# Nanobody variants against integration host factor subunit beta

The target is bacterial integration host factor subunit beta: MKKSQLIDQLVVEMEKMAIETNSKQKTEIARETVNLFFNSIKDAVGAGDRVEIRGFGSFSTKEYGKYVGRNPKTGEKVQVEPKKLPVFRPGRELREQVNENLDK

The starting nanobody, numbered sequentially along its chain, is: QVQLQESGGGLVQAGGSLRLSCAASGQTFSVLIMGWFRQAPGKEREFVALILIASGTTYYADSVQGRFTISRDNAETTVYLQMNSLKPEDTAVYYCAALAIDLNTRSVAYSYWGQGTQVTVSS

This is the structural model for those sequences.
């Protein structure tokens, strides 16, 4: 699912709720809302904070210190610089949902 | 899933004020928009006001613009509707609603509704 499809689904739900704004305004509200949701996660993870979403999972960072590795083509030692990686840890409910429809 | 509990309805004289509250509980992180709707007897439900939870941006129906104010308390996922200069035509059952992201892949957006609170404005 693309971000634009999520925005369209929010607009459809806003129409079902009979929210009385013009259709361009509904799209802008939905886009702003989606952007704020994901940007909040990105900003928190980028700052090294953890985001926990009940029923879904958590977003956080994992840090790696520098170490000496090997070039897989040449075998030569290389210095691997420190880095941080974003990680997502799915919650129990999401893991179970993925397995509910194994034969579908 | 999200549960909504309204409070603050009642009987008030024209020109008076009331303040409605709506407390959300459950998976409130997924709630993106909250709002108020109303339904008078024999009429279709109509939009009153909404607020974007993350930004606090508000939108109002023309019939209540300047008289009603929607606001939020982000700490408890609670929204309020301050109703001033009430008129008999404001008499209705007022419903709180929330638009949330469903993390199920079949549908990503859905709405939750409160049970409603009666507002009666006497002339």
């Amino acid at each position: 699912m693309k971000k634009s499809q999520l925005i369209d689904q929010l607009v459809v739900e806003m129409e079902k709720m009979a929210i009385e704004t013009n259709s361009k305004q509904k799209t802008e509200i939905a886009r702003e809302t989606v952007n704020l949701f994901f940007n909040s996660i990105k900003d928190a993870v980028g700052a090294g904070d953890r985001v926990e979403i009940r029923g879904f999972g958590s977003f956080s960072t994992k840090e790696y210190g520098k170490y000496v590795g090997r070039n897989p083509k040449t075998g030569e030692k290389v210095q691997v610089e420190p880095k941080k990686l974003p990680v997502f840890r799915p919650g129990r409910e999401l893991r179970e949902q993925v397995n509910e429809n194994l034969d579908k | 899933q999200v549960q909504l509990q309204e409070s603050g309805g009642g009987l008030v004289q024209a020109g008076g004020s009331l303040r409605l509250s709506c407390a959300a509980s459950g998976q409130t992180f997924s709630v993106l928009i909250m709002g108020w709707f109303r339904q008078a007897p024999g009429k279709e439900r109509e939009f009153v006001a909404l607020i974007l939870i993350a930004s606090g941006t508000t939108y109002y129906a023309d019939s209540v613009q300047g008289r009603f104010t929607i606001s939020r308390d982000n700490a408890e996922t609670t929204v309020y509707l301050q109703m001033n200069s009430l008129k008999p035509e404001d008499t209705a059952v007022y419903y709180c609603a929330a638009l949330a992201i469903d993390l199920n892949t079949r549908s990503v957006a859905y709405s939750y509704w409160g049970q409603g609170t009666q507002v009666t404005v006497s002339s």

All structures and binding effects described here are computed, and none has been measured.

## CDR1 and the rim of the interface

The first variant combines G26S, I33V, T105D and Y110F, and its predicted effect is to reduce target engagement relative to the starting design, our initial template. All four binder positions only graze the target, with Ile33 lying near target Ile29 and Thr33. The variant has no reliable pose, so these light contacts leave the loss unexplained.

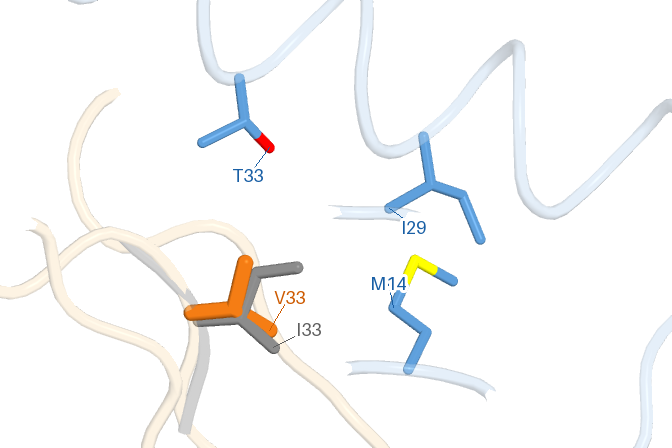
The I33V site beside target Met14, Ile29 and Thr33, with the old side chain gray, the new one orange and target residues blue. Only one of the repeated predictions is pictured each time, with dashes for its possible hydrogen bonds; some don't hold up in repeat predictions, and the text doesn't count them.

Where L32H and Y110H are made, predicted affinity is preserved, and the template stays. Binder Leu32 lies against target Leu10, Thr33 and Phe37; histidine keeps the latter two but gives up Leu10. CDR3 may compensate, as Ile101 picks up target Leu10 and Leu103 reaches target Phe37. Binder position 110 merely brushes target Glu13 with either ring.

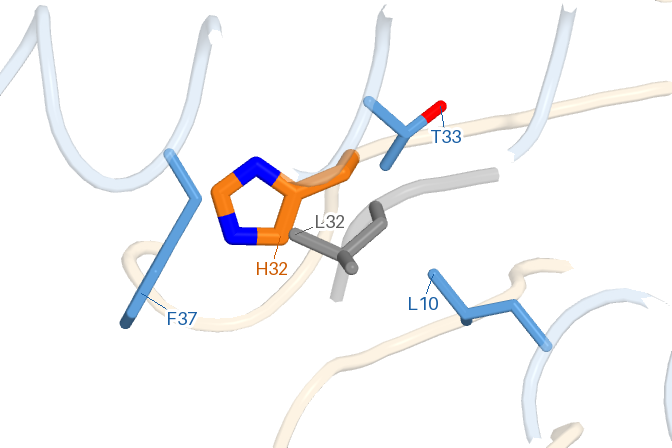
L32H with target Leu10, Thr33 and Phe37.

Predicted affinity following G26N, L52R, T57Y and Y110K turns out lower. Of these binder residues only Leu52 makes substantial contact, against target Ile29 and Glu32. Arginine might pair with that glutamate, but it also brings charge to a partly greasy site. Without a trustworthy pose, that is only one possible cause.

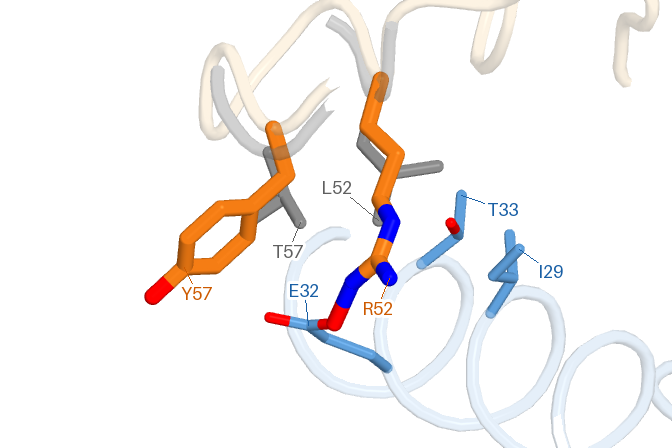
L52R and T57Y with target Ile29, Glu32 and Thr33.

## The hydrophobic face

Together, Y59L, I101S, V108P and S111E lower predicted affinity sharply. In the template, binder Tyr59 covers target Gln25 and Ile29, Ile101 meets target Phe37, and Val108 and Ser111 hydrogen-bond to target Gln9 and Glu13 respectively. No convincing complex emerges, and there are several suspects: serine removes nonpolar surface, proline lacks a backbone NH, and the new glutamate would face another acid.

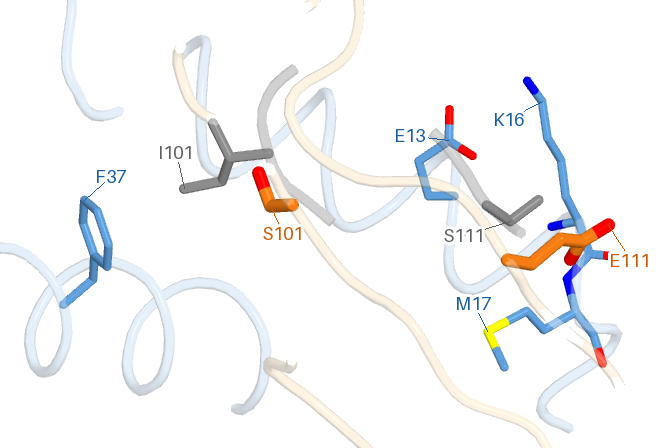
S111E and I101S with target Glu13, Lys16, Met17 and Phe37.

With F29W, L32P, S55A and L99F, binding is expected to fall far below the template's, and the pose is uncertain. Binder Phe29 and Leu32 both contact target Phe37, Leu99 fits against target Leu10, Glu13 and Met17, and Ser55 hydrogen-bonds to target Glu32. Larger rings could crowd these sites, proline could distort CDR1, and alanine cannot make serine's bond.

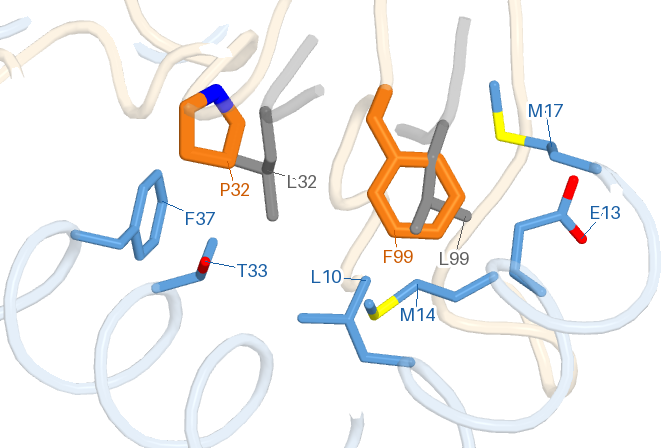
L99F and L32P with target Leu10, Glu13, Met14, Met17, Thr33 and Phe37.

Against the same baseline, N104G and A109I raise predicted affinity, and this variant becomes the template. Binder Ala109 reaches only target Leu10, whereas isoleucine spreads across Leu6, Gln9, Leu10 and Glu13 of that helix. Position 104 stays peripheral, shifting from target Gln97 toward Phe56. Binder Ile101 gains target Leu6, while Leu99 loses its contact with target Glu13 and Ser111 its hydrogen bonds there. The added nonpolar coverage plausibly outweighs those losses, though glycine may contribute too.

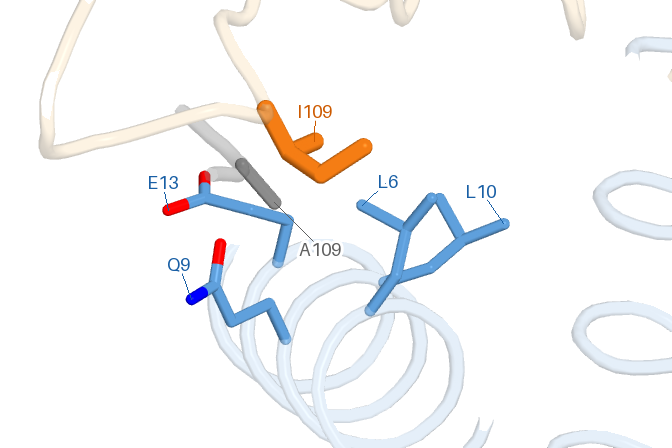
A109I with target Leu6, Gln9, Leu10 and Glu13.

## The loops around target Phe37

The modelled effect of F29D, A54V, S55D and V108G is improved engagement, and all four are carried forward. Binder Phe29 rests on target Phe37, Ile41 and Val51; aspartate instead lies along target Ile53 and Arg54 and hydrogen-bonds to the arginine's backbone, a reasonable home for an acid. Binder Val54 adds target Phe37 to alanine's contact with Leu36.

Binder Asp55 also touches target Leu36, but trades serine's hydrogen bond for an uncomfortable approach to the like-charged target Glu32, so it may simply be tolerated. Binder Val108 is only skimming target Gln9 in this template, as does its replacement. Elsewhere, binder Phe47 and Tyr59 gain target Thr21, and Tyr59 bonds to target Lys24, so the benefit may be distributed.

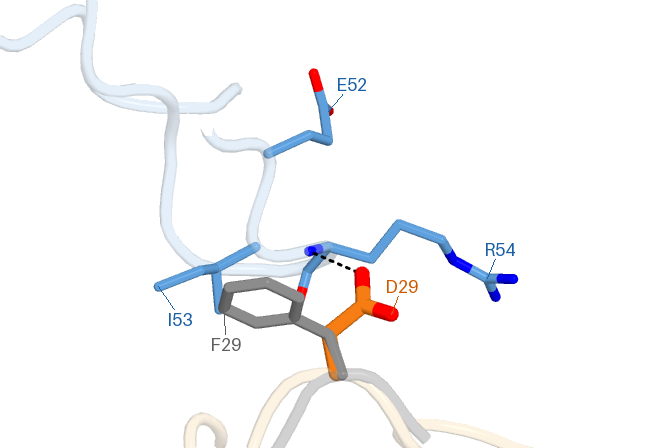
F29D with target Glu52, Ile53 and Arg54, the old binder laid onto the new pose.

Where T57S, T58A, I101L and D102Y are made, predicted affinity climbs, giving a new template. Binder Asp102 has no persistent partner, but tyrosine hydrogen-bonds to target Glu93 and Gln97, swapping an acid for a longer side chain that can donate to glutamate. Binder Leu101 keeps isoleucine's contacts with target Leu6 and Phe37 and adds Phe38. Positions 57 and 58 scarcely engage the target, so the CDR3 pair is the likelier source of the gain, even though binder Ile109 lets go of target Leu6.

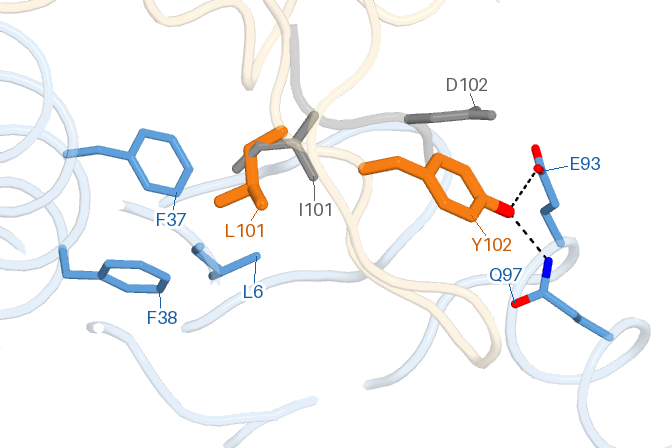
I101L and D102Y with target Leu6, Phe37, Phe38, Glu93 and Gln97.

Affinity following I33E, L50V, D55K and L101R is predicted to be much lower, with no dependable pose. Binder Ile33 now sits against target Leu10 and Thr33, and Leu101 against target Leu6, Phe37 and Phe38, so charging either is probably costly. Valine also shortens binder Leu50's reach toward target Ile19. Any benefit from placing lysine near target Glu32 is hidden in this combination.

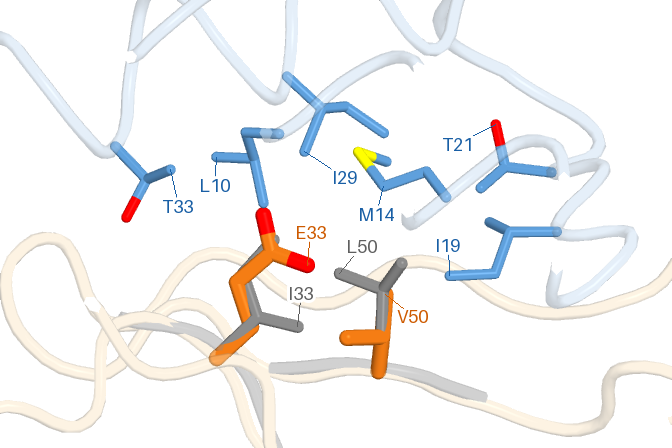
I33E and L50V with target Leu10, Met14, Ile19, Thr21, Ile29 and Thr33, the variant laid onto the earlier design's pose.

## The patch around target Arg54, Phe56 and Glu93

The combination of L52A, S57N, Y102L and L103F lowers predicted affinity. Binder Ala52 gives up most of leucine's contact with target Glu32 and Thr33, Asn57 finds no partner, and Leu102 cannot make tyrosine's bonds to target Glu93 and Gln97. Binder Phe103 keeps target Phe56 but exchanges Phe37 for Ile53. CDR1 also loses the Thr28 hydrogen bond and Asp29 salt bridge that the template makes with target Arg54.

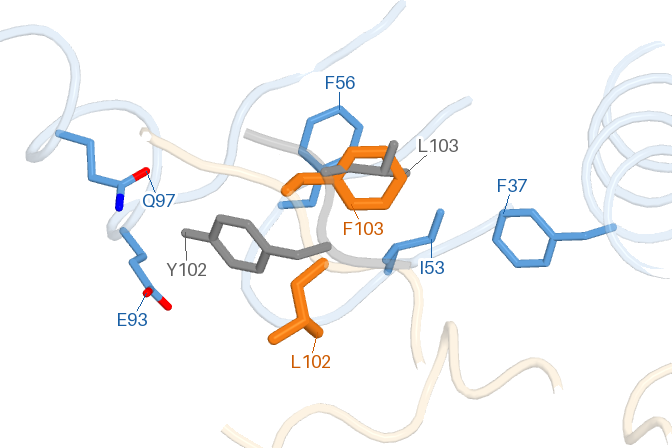
L103F and Y102L with target Phe37, Ile53, Phe56, Glu93 and Gln97.

With L52I, V54A, L103F and R106P, binding is expected to stay about level, and the template is retained. Binder Ile52 preserves leucine's contacts, Ala54 loses target Phe37, and position 106 remains unengaged. Binder Phe103 settles against target Ile53, Gly55 and Phe56. Some CDR1 hydrogen bonds disappear, while binder Ile109 regains target Leu6. Since Phe103 is tolerated here, the preceding loss more likely involves Ala52 or Leu102.

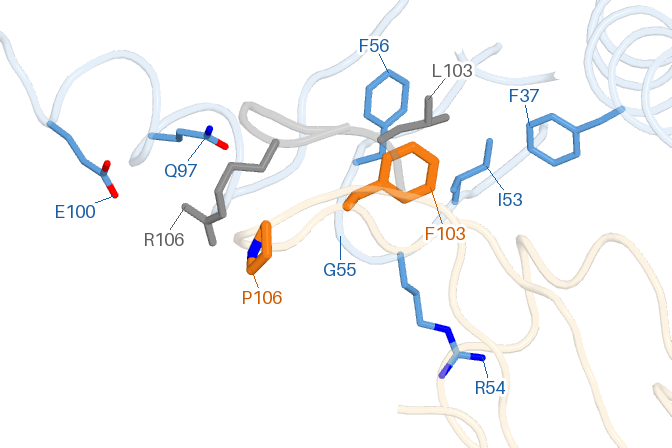
L103F and R106P with target Phe37, Ile53, Arg54, Gly55, Phe56, Gln97 and Glu100.

Relative to the template, G26R, Q27R, L103V and R106P lower predicted affinity. Binder Gln27 hydrogen-bonds to target Glu93, but arginine only glances off it, and Arg26 finds no partner. The added positive charge near target Arg54 may unsettle CDR1, where Thr28 and Asp29 lose their hydrogen bonds to that residue. The shorter binder Val103 retains target Phe56 but loses Phe37. Pro106, again unengaged, is a less likely culprit.

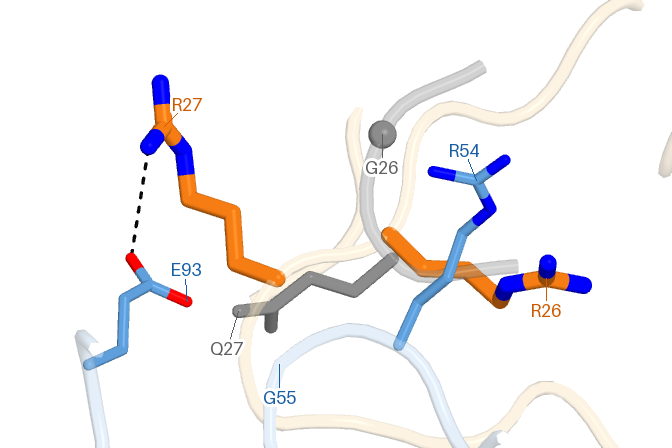
Q27R and G26R with target Arg54, Gly55 and Glu93.

## CDR3 along the target's first helix

Y110S and S111N leave modelled engagement comparable to the template's, and neither is kept. Binder position 110 has no lasting contact before or after. Where Ser111 only brushes target Glu13 and Met17, asparagine hydrogen-bonds to the first and leans on the second. Binder Tyr102 meanwhile loses its bond to target Glu93, perhaps cancelling that gain.

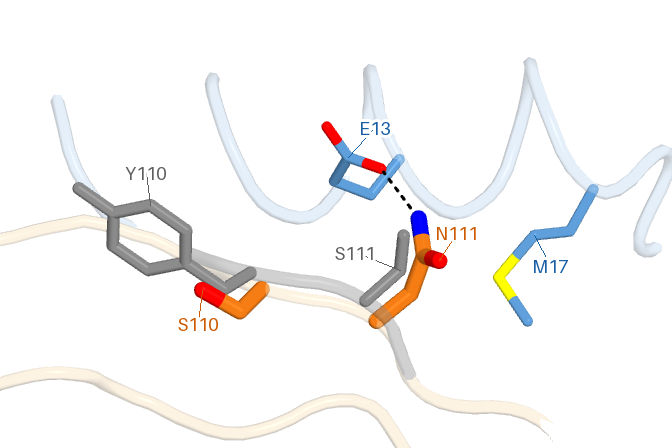
S111N and Y110S with target Glu13 and Met17.

Where L52S, A98F, S107F and G108E are made, predicted affinity drops steeply, and the binder cannot be placed with confidence. Serine would strip away much of binder Leu52's surface against target Glu32 and Thr33. Binder Ala98, Ser107 and Gly108 are small residues just within reach of target Met17, Met1 and Leu6/Gln9 respectively. Larger replacements may clash or reshape CDR3.

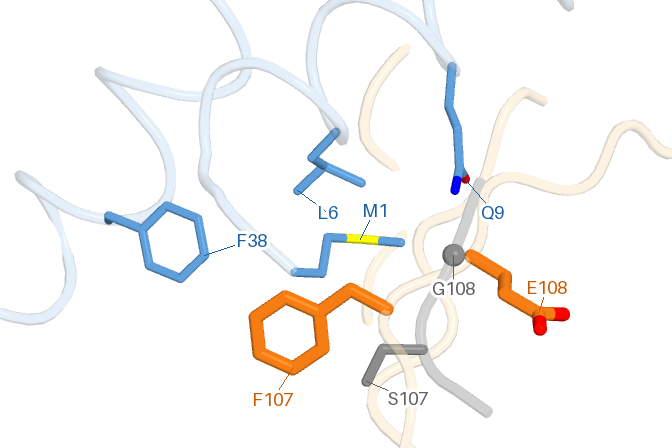
S107F and G108E with target Met1, Leu6, Gln9 and Phe38.

Predicted affinity following L99D and G108S turns out far lower, again without a credible pose. Binder Leu99 nestles among target Leu10, Glu13 and Met17, so aspartate would both remove nonpolar contact and bury an acid beside a glutamate. That is the more persuasive explanation, although Gly108, in light contact with target Leu6 and Gln9, may matter for loop shape.

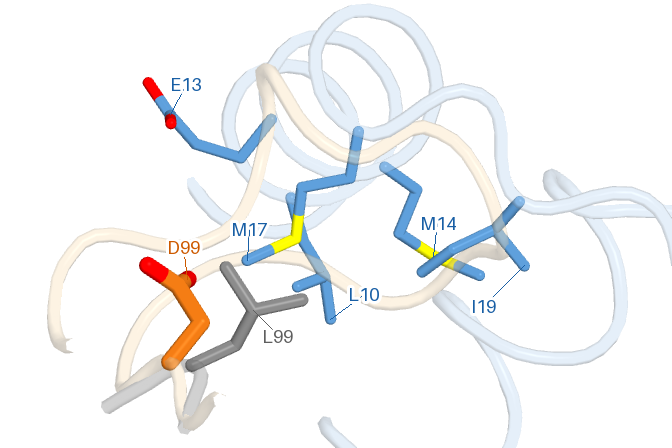
L99D with target Leu10, Glu13, Met14, Met17 and Ile19, the variant laid onto the earlier design's pose.

## CDR2 and the helix bearing target Glu32

Y59R with L101I lowers predicted affinity greatly. Binder Tyr59 lies across target Thr21, Lys24 and Ile29 and hydrogen-bonds to Lys24 and Glu32; arginine replaces all this with a salt bridge to Glu32. Binder Phe47 also loses target Thr21, and CDR1 loosens its hold on target Arg54. Because Ile101 keeps leucine's partners, the missing tyrosine is the probable cause: a charge pair seems a poor substitute for a well-seated ring.

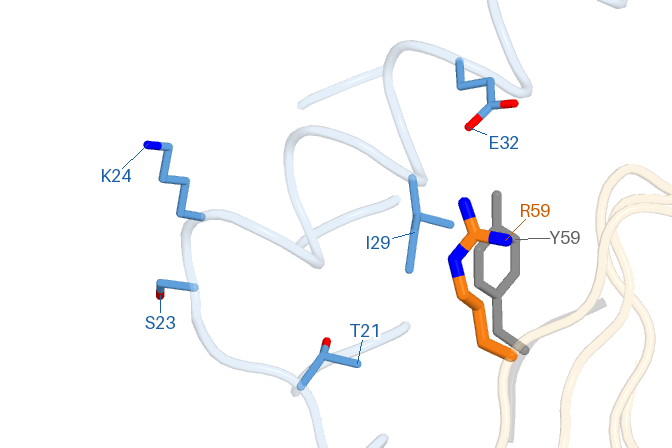
Y59R with target Thr21, Ser23, Lys24, Ile29 and Glu32.

With T28K, D29E, L52I and A98I, binding is expected to stay roughly level, so the template stands. Binder Lys28 touches target Arg54 without threonine's hydrogen bond, and Glu29 loses all of aspartate's contacts. Binder Ile52 again matches leucine, and Ile98 makes no regular contact. CDR3 may compensate, with Tyr102 reaching target Gly55, Leu103 target Ile53, and the Thr105 backbone target Glu93. The Asp29 salt bridge therefore looks dispensable in this setting.

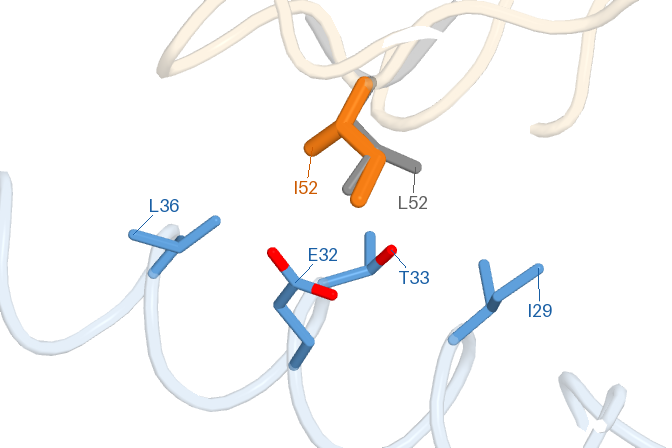
L52I with target Ile29, Glu32, Thr33 and Leu36.

## What the target asks of a binder

The best design carries F29D, A54V, S55D, T57S, T58A, I101L, D102Y, N104G, V108G and A109I. It has a confidently modelled interface and is predicted to bind far better than the starting nanobody.

Its sequence is: QVQLQESGGGLVQAGGSLRLSCAASGQTDSVLIMGWFRQAPGKEREFVALILIVDGSAYYADSVQGRFTISRDNAETTVYLQMNSLKPEDTAVYYCAALALYLGTRSGIYSYWGQGTQVTVSS

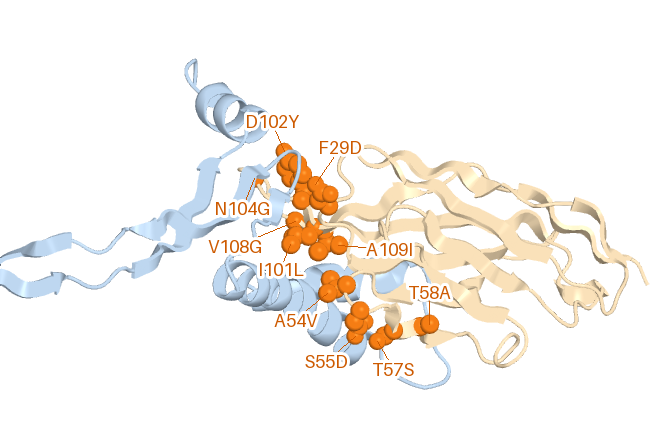
The final complex, with the target pale blue, the binder pale orange and side chains that differ from the start as orange spheres.

The predictions favor medium-sized aliphatic side chains over the target's Leu6, Leu10, Met17, Phe37 and Phe38, supplied by binder Ile33, Leu99, Leu101 and Ile109. Leucine or isoleucine suits binder position 52, and leucine or phenylalanine suits 103, against target Phe56. Binder Phe37, Phe47, Leu50 and Trp113 extend the nonpolar contact over target Met17 and Ile19.

At the rim, the models favor tyrosine at binder position 59, reaching target Lys24 and Glu32, and at 102, reaching target Glu93 and Gln97. Binder Gln27, Thr28 and Asp29 complement target Glu93 and Arg54, though those bonds appear replaceable, and positions 106 and 110 seem permissive.

The predictions argue against charge at binder positions 33, 99 and 101, shrinking 52, replacing either rim tyrosine, adding arginines at 26 and 27, and crowding 107 and 108. Every mutation was tested in combination, so these preferences for individual positions remain inferences.